# Side chains at the interface of an antibody and an ABM domain protein

The target is an ABM domain-containing protein from Apilactobacillus, possibly just one domain of it: MENQISMTFGSNQILNKIRKQHPDVKLSLFKNGDDQYQIVDFSGNHNIFKNPITFNVLKNHNFTEKFEFVNYSYFNLSEDDQKIFDASIEKMDNDAELDNMISFVILKETVNRKRTVLMTTWHDYFDFNNWKKRNDFLNLAEMSLNYKRA

The starting binder is an antibody Fv: VH: QVQLQQSGPRLVRPSQTLSLTCAISGDSLTSKGVRWSWIRQSPSRGLEWLGRTKLEEWGGDDYAVSVKSRITVNPDTSRNQFTLQLNSVTPEDTALYYCARLLLTGEQLFGYFDYWGQGTLVTVSS VL: QSALTQPASVSGSPGQSITISCTGTSSDVEGGQGVSWYQQHPDKAPKVLLYEVSKRPSGVSSRFSGSKSGNTASLTISGLQAEDQADYHCSSQYFPFIWVFGGGTKLTVL

Structure prediction before any mutation:
């Protein structure tokens, strides 16, 4: 995982077509609970996607693509809530309260609202949900998106 | 042909819970390629998307930030209906409430709201 | 505060063309391909006229057309008719799957 990641959304058929058209780039396919599909380039921004969403990687804690479930929690924080977020990330960075988390990454949207995104990776939803219940700072997220590897 | 029929009370007192139901005919709550939402309209705020159903527990919630702490949208697949519950209402929640179907049309999940319920004017007043 | 700004009202005479603008308040309006337009007559639910900036659903008159330049989308109604008197709303789909609407525009046909 380098300085940026990029992603886009679409139908299963269209996203698999993009993946086949770019065999030189490892593109990972995911789906949410409503069979909406996402394709992600965790290795950078190769300008593959017509309408990409891109993020700068601010922090990488042991990222690996060997996971089956991912959560993206989007934060647009006040100055006070930013302090709560930063303290929580510091604990996670010191391996506190990670439970069965595989890895986490802090992302920053490159355009638009430039939100901070906490990406956490897991073996399954149950491990994520157990961790979520014990980590109140996640209630500060304005949006939370769950995906399974397709 | 698809029809969305709304029901629920038209007057709710402050601090109470607003509850509305949207019954679907001519389509299924679980149909792929569509999504089911609540939208409200008021003179001061115009049209405002509130949120949508999730059919899988692991899928998380899609709610507007403005109501996220107070809203629940629940599917009822056995009755082919979905509900809106908005807790702790204030007079600022007075609006014309619509349920609507989002038809997904694009490669990147673009879409538009093609079928709407008849609308329910809910007044929050003591 | 709406992220999308529309004029409060516009007017035109039968047979004329009119244009309604919909402008994002910042560069937050992602990919103008998601912009939609809705017509709303009094006491009726909105009806979609255009999606993805310029595409028309089946059954919508070709008198309705759309375009985008930068952060501004435009709805043009040609050959204005009395039944076009209504409110018009733009909307944008903001990643991930958030919908925003403009404040609406009242069209009066003189």
């Amino acid at each position: 995982m380098e300085n940026q990641i990029s992603m886009t959304f679409g139908s299963n058929q269209i996203l698999n077509k993009i993946r086949k058209q770019h065999p030189d780039v490892k593109l990972s396919l995911f789906k949410n609970g409503d069979d909406q599909y996402q394709i992600v380039d965790f290795s950078g921004n190769h300008n593959i996607f017509k309408n990409p969403i891109t993020f700068n990687v601010l922090k990488n804690h042991n990222f690996t693509e060997k996971f089956e479930f991912v959560n993206y929690s989007y934060f647009n924080l006040s100055e006070d809530d930013q302090k709560i977020f930063d303290a929580s990330i510091e604990k996670m960075d010191n391996d506190a309260e990670l439970d069965n988390m595989i890895s986490f990454v802090i992302l920053k949207e490159t355009v638009n609202r430039k939100r901070t995104v906490l990406m956490t990776t897991w073996h399954d939803y149950f491990d994520f949900n157990n961790w979520k219940k014990r980590n109140d700072f996640l209630n500060l997220a304005e949006m939370s998106l769950n995906y399974k590897r397709a | 042909q698809v029809q969305l029929q709304q029901s629920g009370p038209r007057l709710v007192r402050p601090s109470q819970t607003l509850s509305l139901t949207c019954a679907i005919s001519g389509d299924s709550l679980t149909s792929k390629g569509v999504r089911w939402s609540w939208i409200r309209q008021s003179p001061s705020r115009g049209l405002e998307w509130l949120g949508r159903t999730k059919l899988e527990e692991w899928g998380g919630d899609d709610y507007a930030v403005s109501v996220k702490s107070r809203i629940t949208v629940n599917p009822d697949t056995s009755r082919n209906q979905f509900t809106l519950q908005l807790n702790s209402v204030t007079p600022e929640d007075t609006a014309l409430y619509y349920c609507a179907r989002l038809l997904l049309t694009g490669e990147q999940l673009f879409g538009y709201f093609d079928y709407w319920g008849q609308g329910t004017l809910v007044t929050v007043s003591s | 505060q709406s992220a999308l700004t529309q004029p409060a009202s516009v007017s035109g005479s039968p047979g004329q063309s009119i244009t309604i603008s919909c402008t994002g308040t910042s560069s937050d309006v992602e990919g103008g391909q998601g912009v939609s337009w809705y017509q709303q007559h009094p006491d009726k639910a909105p009806k979609v006229l255009l999606y993805e900036v310029s595409k028309r659903p089946s059954g919508v008159s070709s008198r309705f057309s759309g375009s985008k330049s930068g952060n501004t989308a435009s709805l043009t109604i040609s050959g204005l008719q009395a039944e076009d008197q209504a409110d018009y709303h733009c909307s944008s789909q903001y990643f991930p799957f958030i919908w925003v609407f403009g404040g609406g525009t009242k069209l009066t046909v003189l």

The site consists mostly of strands and loops. Initially, the heavy chain meets the target's acidic Asp34 and Asp35 and its Asn146 to Lys148 strand. The light chain covers a hydrophobic patch of target Phe9, Ile53, Tyr74, Met143 and Leu145, and reaches target Arg113 and Arg115.

Numbering is sequential along each chain. Binder residues are marked heavy-chain or light-chain, and all others are the target's. Each design is compared with the best so far, called the reference. Nothing here is measured: structures and outcomes alike are computed predictions.

1. Problem: What does heavy-chain E56Q do?

Solution: It scores level with the reference and is not kept. Glutamine rests against target Gly33 just as glutamate does, so the charge seems unimportant to this contact.

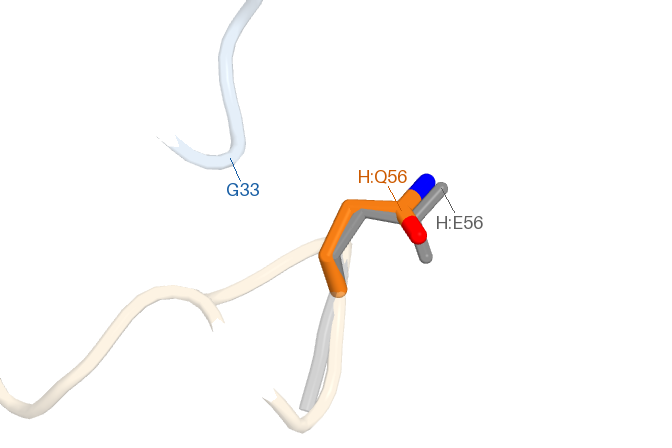
Heavy-chain E56Q beside target Gly33, with the old side chain gray, the new one orange and the target blue. These views use one predicted model apiece and draw its polar contacts as dashes; the text counts only contacts that most of the models share.

2. Problem: How does light-chain E30N+P96N fare?

Solution: Predicted binding is stronger, and this becomes the reference. Light-chain Pro96 lies against Met143 and Leu145; asparagine retains Leu145 and adds a hydrogen bond to Asn32. The pose shifts, and light-chain residue 30 goes from grazing Val111 and Asn112 to grazing Thr8, Phe9 and Asn51. This design alone cannot divide the credit.

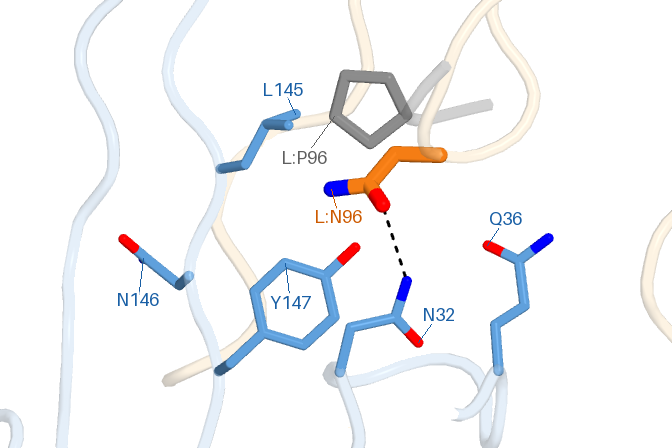
Light-chain P96N near target Asn32 and Leu145, with the old binder laid onto the new pose.

3. Problem: What follows from light-chain N30E+F95L?

Solution: The pair scores below the reference and is dropped. Light-chain Phe95, in CDR-L3, spans Phe9, Ile53, Tyr74, Met143 and Leu145, whereas leucine, in a shifted pose, reaches only Tyr74 and Met143. The smaller side chain may cover the patch poorly, but light-chain Glu30 also loses touch with the target.

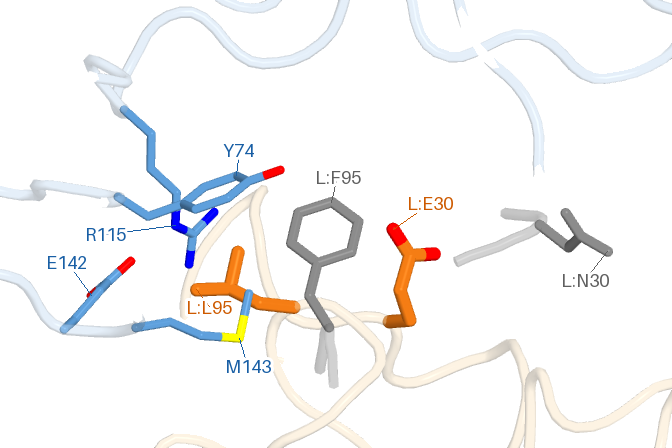
Light-chain N30E+F95L with target Tyr74 and Met143, the old binder overlaid on the new pose.

4. Problem: And light-chain N30E by itself?

Solution: It is predicted to impair binding, so asparagine stays. Glutamate gives up the faint contacts with Thr8, Phe9 and Asn51, and light-chain Asn96 loses its hydrogen bond to Asn32. This CDR-L1 position therefore matters in its own right, perhaps by helping to seat the neighbouring loop.

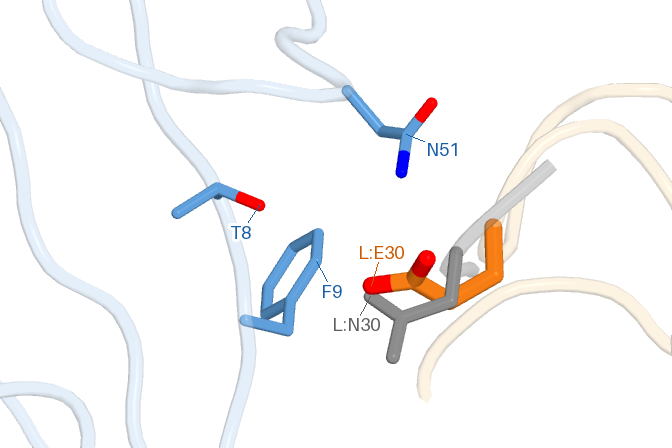
Light-chain N30E with target Thr8, Phe9 and Asn51.

5. Problem: What is the effect of light-chain F95E?

Solution: Predicted binding is weaker, and the reference stands. Glutamate forms salt bridges with Arg113 and Arg115 but retains only Met143 from the hydrophobic patch. The new charge pairs apparently cannot repay the loss of aromatic packing.

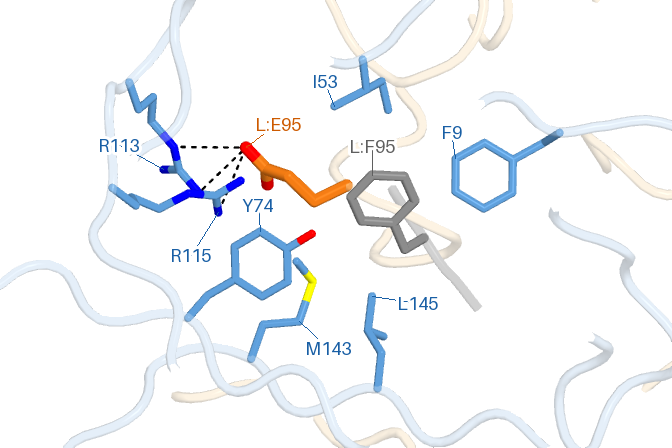
Light-chain F95E among target Phe9, Tyr74, Arg113, Arg115 and Met143.

6. Problem: How does heavy-chain E56S + light-chain D28F compare?

Solution: It scores far below the reference and is discarded. In the reference, heavy-chain Glu56 contacts Gly33 and light-chain Asp28 forms a salt bridge with Arg115. Phenylalanine cannot make that bridge, a possible cause, but the variant cannot be placed reliably on the target, so its contacts are unknown.

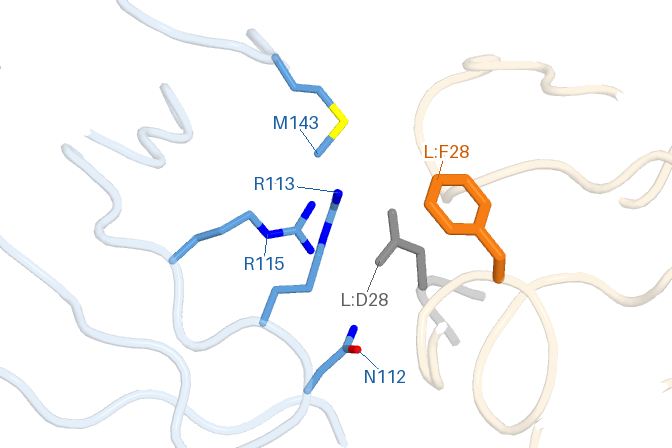
Light-chain D28F near target Arg113 and Arg115, with the variant laid onto the earlier pose.

7. Problem: What happens with light-chain F97G?

Solution: The change is predicted to diminish binding and is not adopted. The phenylalanine ring leans on Asp34 and Gln36, while glycine only brushes Gln36. The salt bridge from light-chain Asp28 to Arg115 also disappears. Lost packing and a more flexible CDR-L3 are both plausible causes.

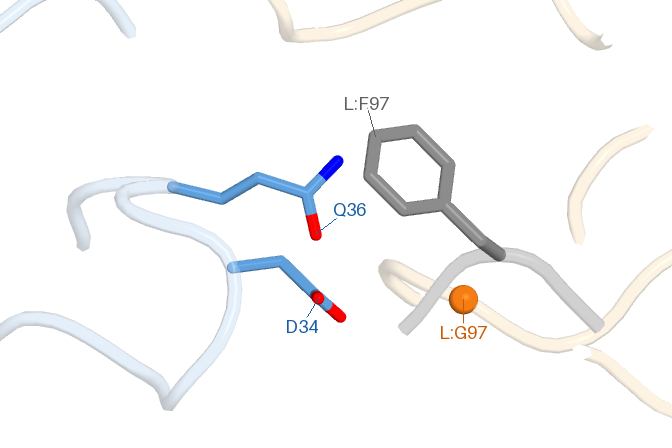
Light-chain F97G beside target Asp34 and Gln36.

8. Problem: Where does heavy-chain R35F+G59K land?

Solution: Predicted binding is much weaker, so neither change is kept. Heavy-chain Arg35 holds Asp34 through a salt bridge and a hydrogen bond to its backbone; phenylalanine merely rests on Asp34 and Gln36. Heavy-chain Lys59 presses against Gly33, which glycine hardly reaches. Taking a positive partner from Asp34 is probably costly, though the lysine may contribute.

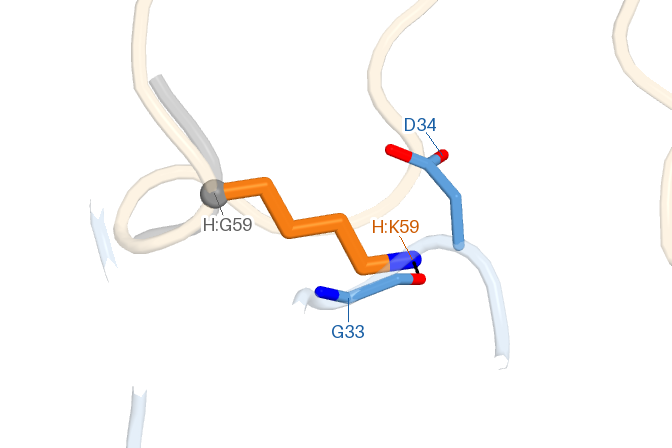
Heavy-chain G59K near target Gly33 and Asp34.

9. Problem: What comes of heavy-chain E56D + light-chain G31V?

Solution: This design scores below the reference and is set aside. The shorter heavy-chain Asp56 scarcely reaches Gly33, and light-chain Val31 loses glycine's slight contact with Asn51. The pose shifts, and light-chain Phe95 leaves Phe9. Either change could be responsible.

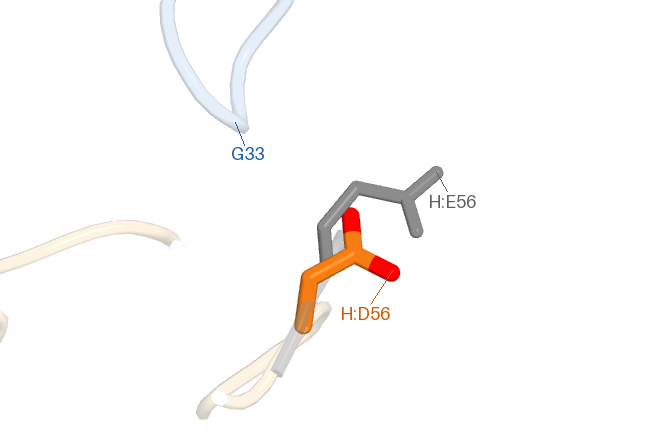
Heavy-chain E56D beside target Gly33.

10. Problem: Does heavy-chain L109T make a difference?

Solution: It is predicted to impair binding, and leucine remains. This CDR-H3 leucine sits against Gly10 and makes a backbone hydrogen bond to Gln36. Threonine only skims Gly10, Ser11 and Gln36, suggesting that the longer, nonpolar side chain helps settle the loop.

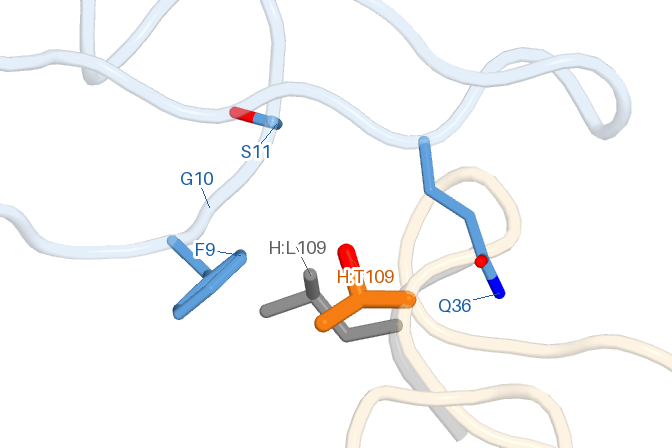
Heavy-chain L109T with target Gly10, Ser11 and Gln36.

11. Problem: What about heavy-chain G59A?

Solution: Predicted binding is essentially unchanged, and the reference keeps glycine. Both residues make only glancing contact with Gly33 and Asn146. Some contacts rearrange, and heavy-chain Leu109 loses its hydrogen bond to Gln36, but there seems to be room for a methyl group.

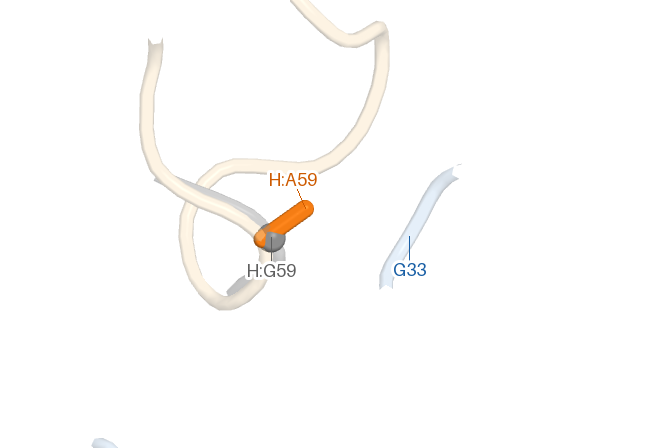
Heavy-chain G59A next to target Gly33.

12. Problem: How does light-chain Y94G turn out?

Solution: It is predicted to diminish binding sharply and is rejected. Tyrosine lies against Arg113, whereas glycine finds no lasting contact. The pose shifts, and heavy-chain Glu107 and Leu109 lose their respective contacts with Ser11 and Gly10. The tyrosine may thus support the binder's overall orientation.

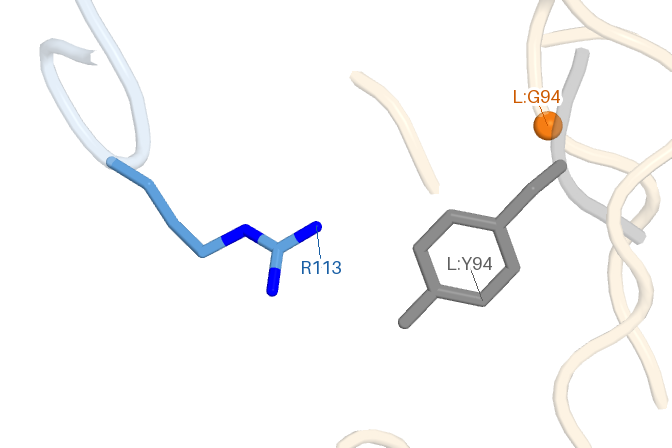
Light-chain Y94G beside target Arg113.

13. Problem: What does heavy-chain E56D+W58Y produce?

Solution: The pair scores far below the reference, which stays. Heavy-chain Trp58, in CDR-H2, contacts Asn32, Gly33, Tyr125 and Asn146 to Lys148, with a backbone hydrogen bond to Asn146. Tyrosine lacks that bond and meets only Asn32, Phe69 and Lys148. Losing the broad indole ring is a likely cause, although heavy-chain Asp56 also draws back from Gly33.

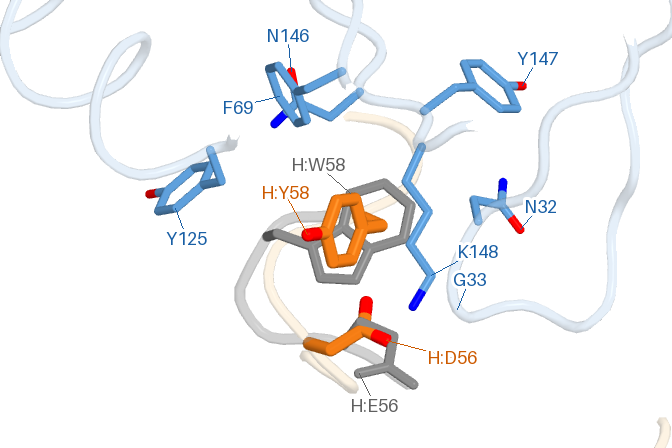
Heavy-chain E56D+W58Y near target Gly33, Tyr125 and Asn146, with the old binder laid onto the new pose.

14. Problem: How does light-chain S27T+F97I compare?

Solution: It is predicted to boost binding and becomes the reference. Light-chain residue 97 trades Asp34 and Gln36 for Met143 and Leu145, more natural partners for a nonpolar side chain. Light-chain Thr27 lacks serine's hydrogen bond to Asn112, while light-chain Val29 gains contact with Phe9. Better hydrophobic packing may explain the gain, but neither change is tested alone.

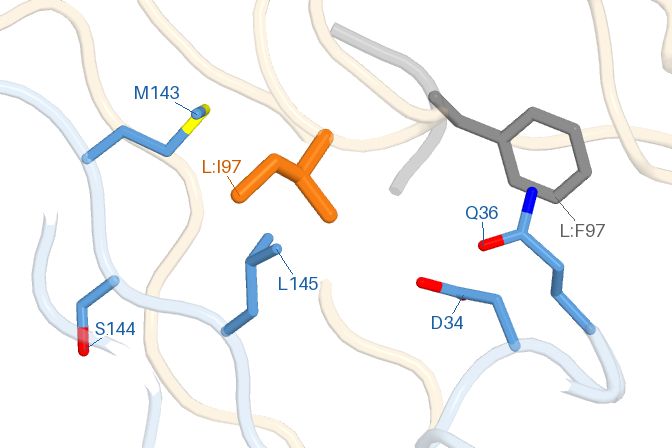
Light-chain F97I with target Asp34, Gln36, Met143 and Leu145.

15. Problem: What results from light-chain T27S+N96P?

Solution: Predicted binding is weaker, so both changes are dropped. Proline contacts Tyr74, Met143 and Leu145 but gives up asparagine's hydrogen bond to Asn32. In the shifted pose, light-chain Phe95 loses Met143 and Leu145, so the two neighbours may compete for that surface. Light-chain residue 27 grazes Asn112 either way, which points tentatively to the proline.

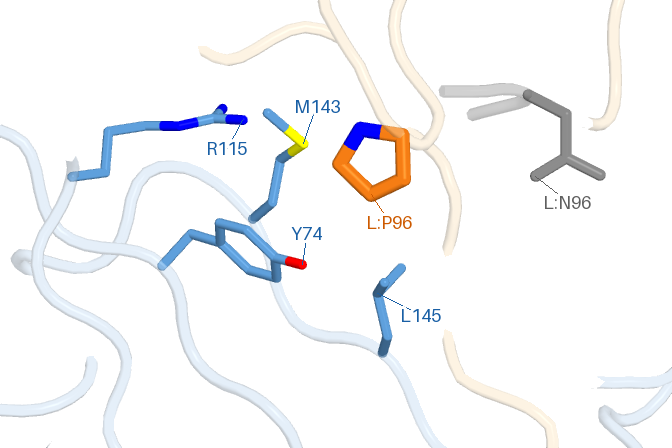
Light-chain N96P near target Tyr74, Met143 and Leu145, the old binder overlaid on the new pose.

16. Problem: What does heavy-chain Q108N do?

Solution: It is predicted to improve binding and is kept. Both amides only brush Asp34, Asp35 and Gln36, so direct contacts do not explain the result. The adjacent heavy-chain Leu109 regains its backbone hydrogen bond to Gln36. That may help, although designs 11 and 14 lose this bond without scoring lower.

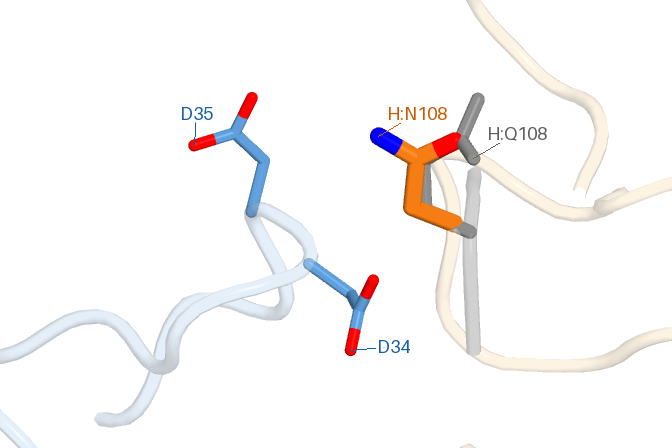
Heavy-chain Q108N near target Asp34 and Asp35.

Design 16 is the best overall and scores far above the start. It carries heavy-chain Q108N and light-chain S27T+E30N+P96N+F97I.

Its sequence is: VH: QVQLQQSGPRLVRPSQTLSLTCAISGDSLTSKGVRWSWIRQSPSRGLEWLGRTKLEEWGGDDYAVSVKSRITVNPDTSRNQFTLQLNSVTPEDTALYYCARLLLTGENLFGYFDYWGQGTLVTVSS VL: QSALTQPASVSGSPGQSITISCTGTSTDVNGGQGVSWYQQHPDKAPKVLLYEVSKRPSGVSSRFSGSKSGNTASLTISGLQAEDQADYHCSSQYFNIIWVFGGGTKLTVL

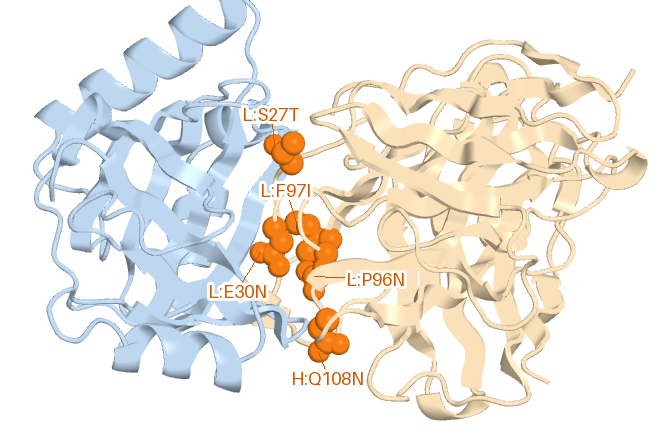
The final complex, with the target pale blue, the binder pale orange and side chains that differ from the start as orange spheres.

What does this target want? On the light chain, the predictions favor aromatic Phe95 across the target's hydrophobic patch, with aliphatic light-chain Ile97 and Ile98 at Met143 and bulky light-chain Tyr94 alongside. They also favor neutral amides: light-chain Asn96, which bonds to Asn32, and asparagine over glutamate at light-chain position 30.

On the other chain, they favor the large ring of heavy-chain Trp58 against the Asn146 strand, positive heavy-chain Arg35 and Arg52 at Asp34, and heavy-chain Leu109 at Gly10 and Gln36, preceded by the short amide of heavy-chain Asn108. Several of these preferences rest on paired changes, and those for heavy-chain Arg52 and light-chain Ile98 on contacts alone.

The predictions disfavor glycine at light-chain positions 94 and 97, threonine at heavy-chain position 109, and trading the packing of light-chain Phe95 for salt bridges.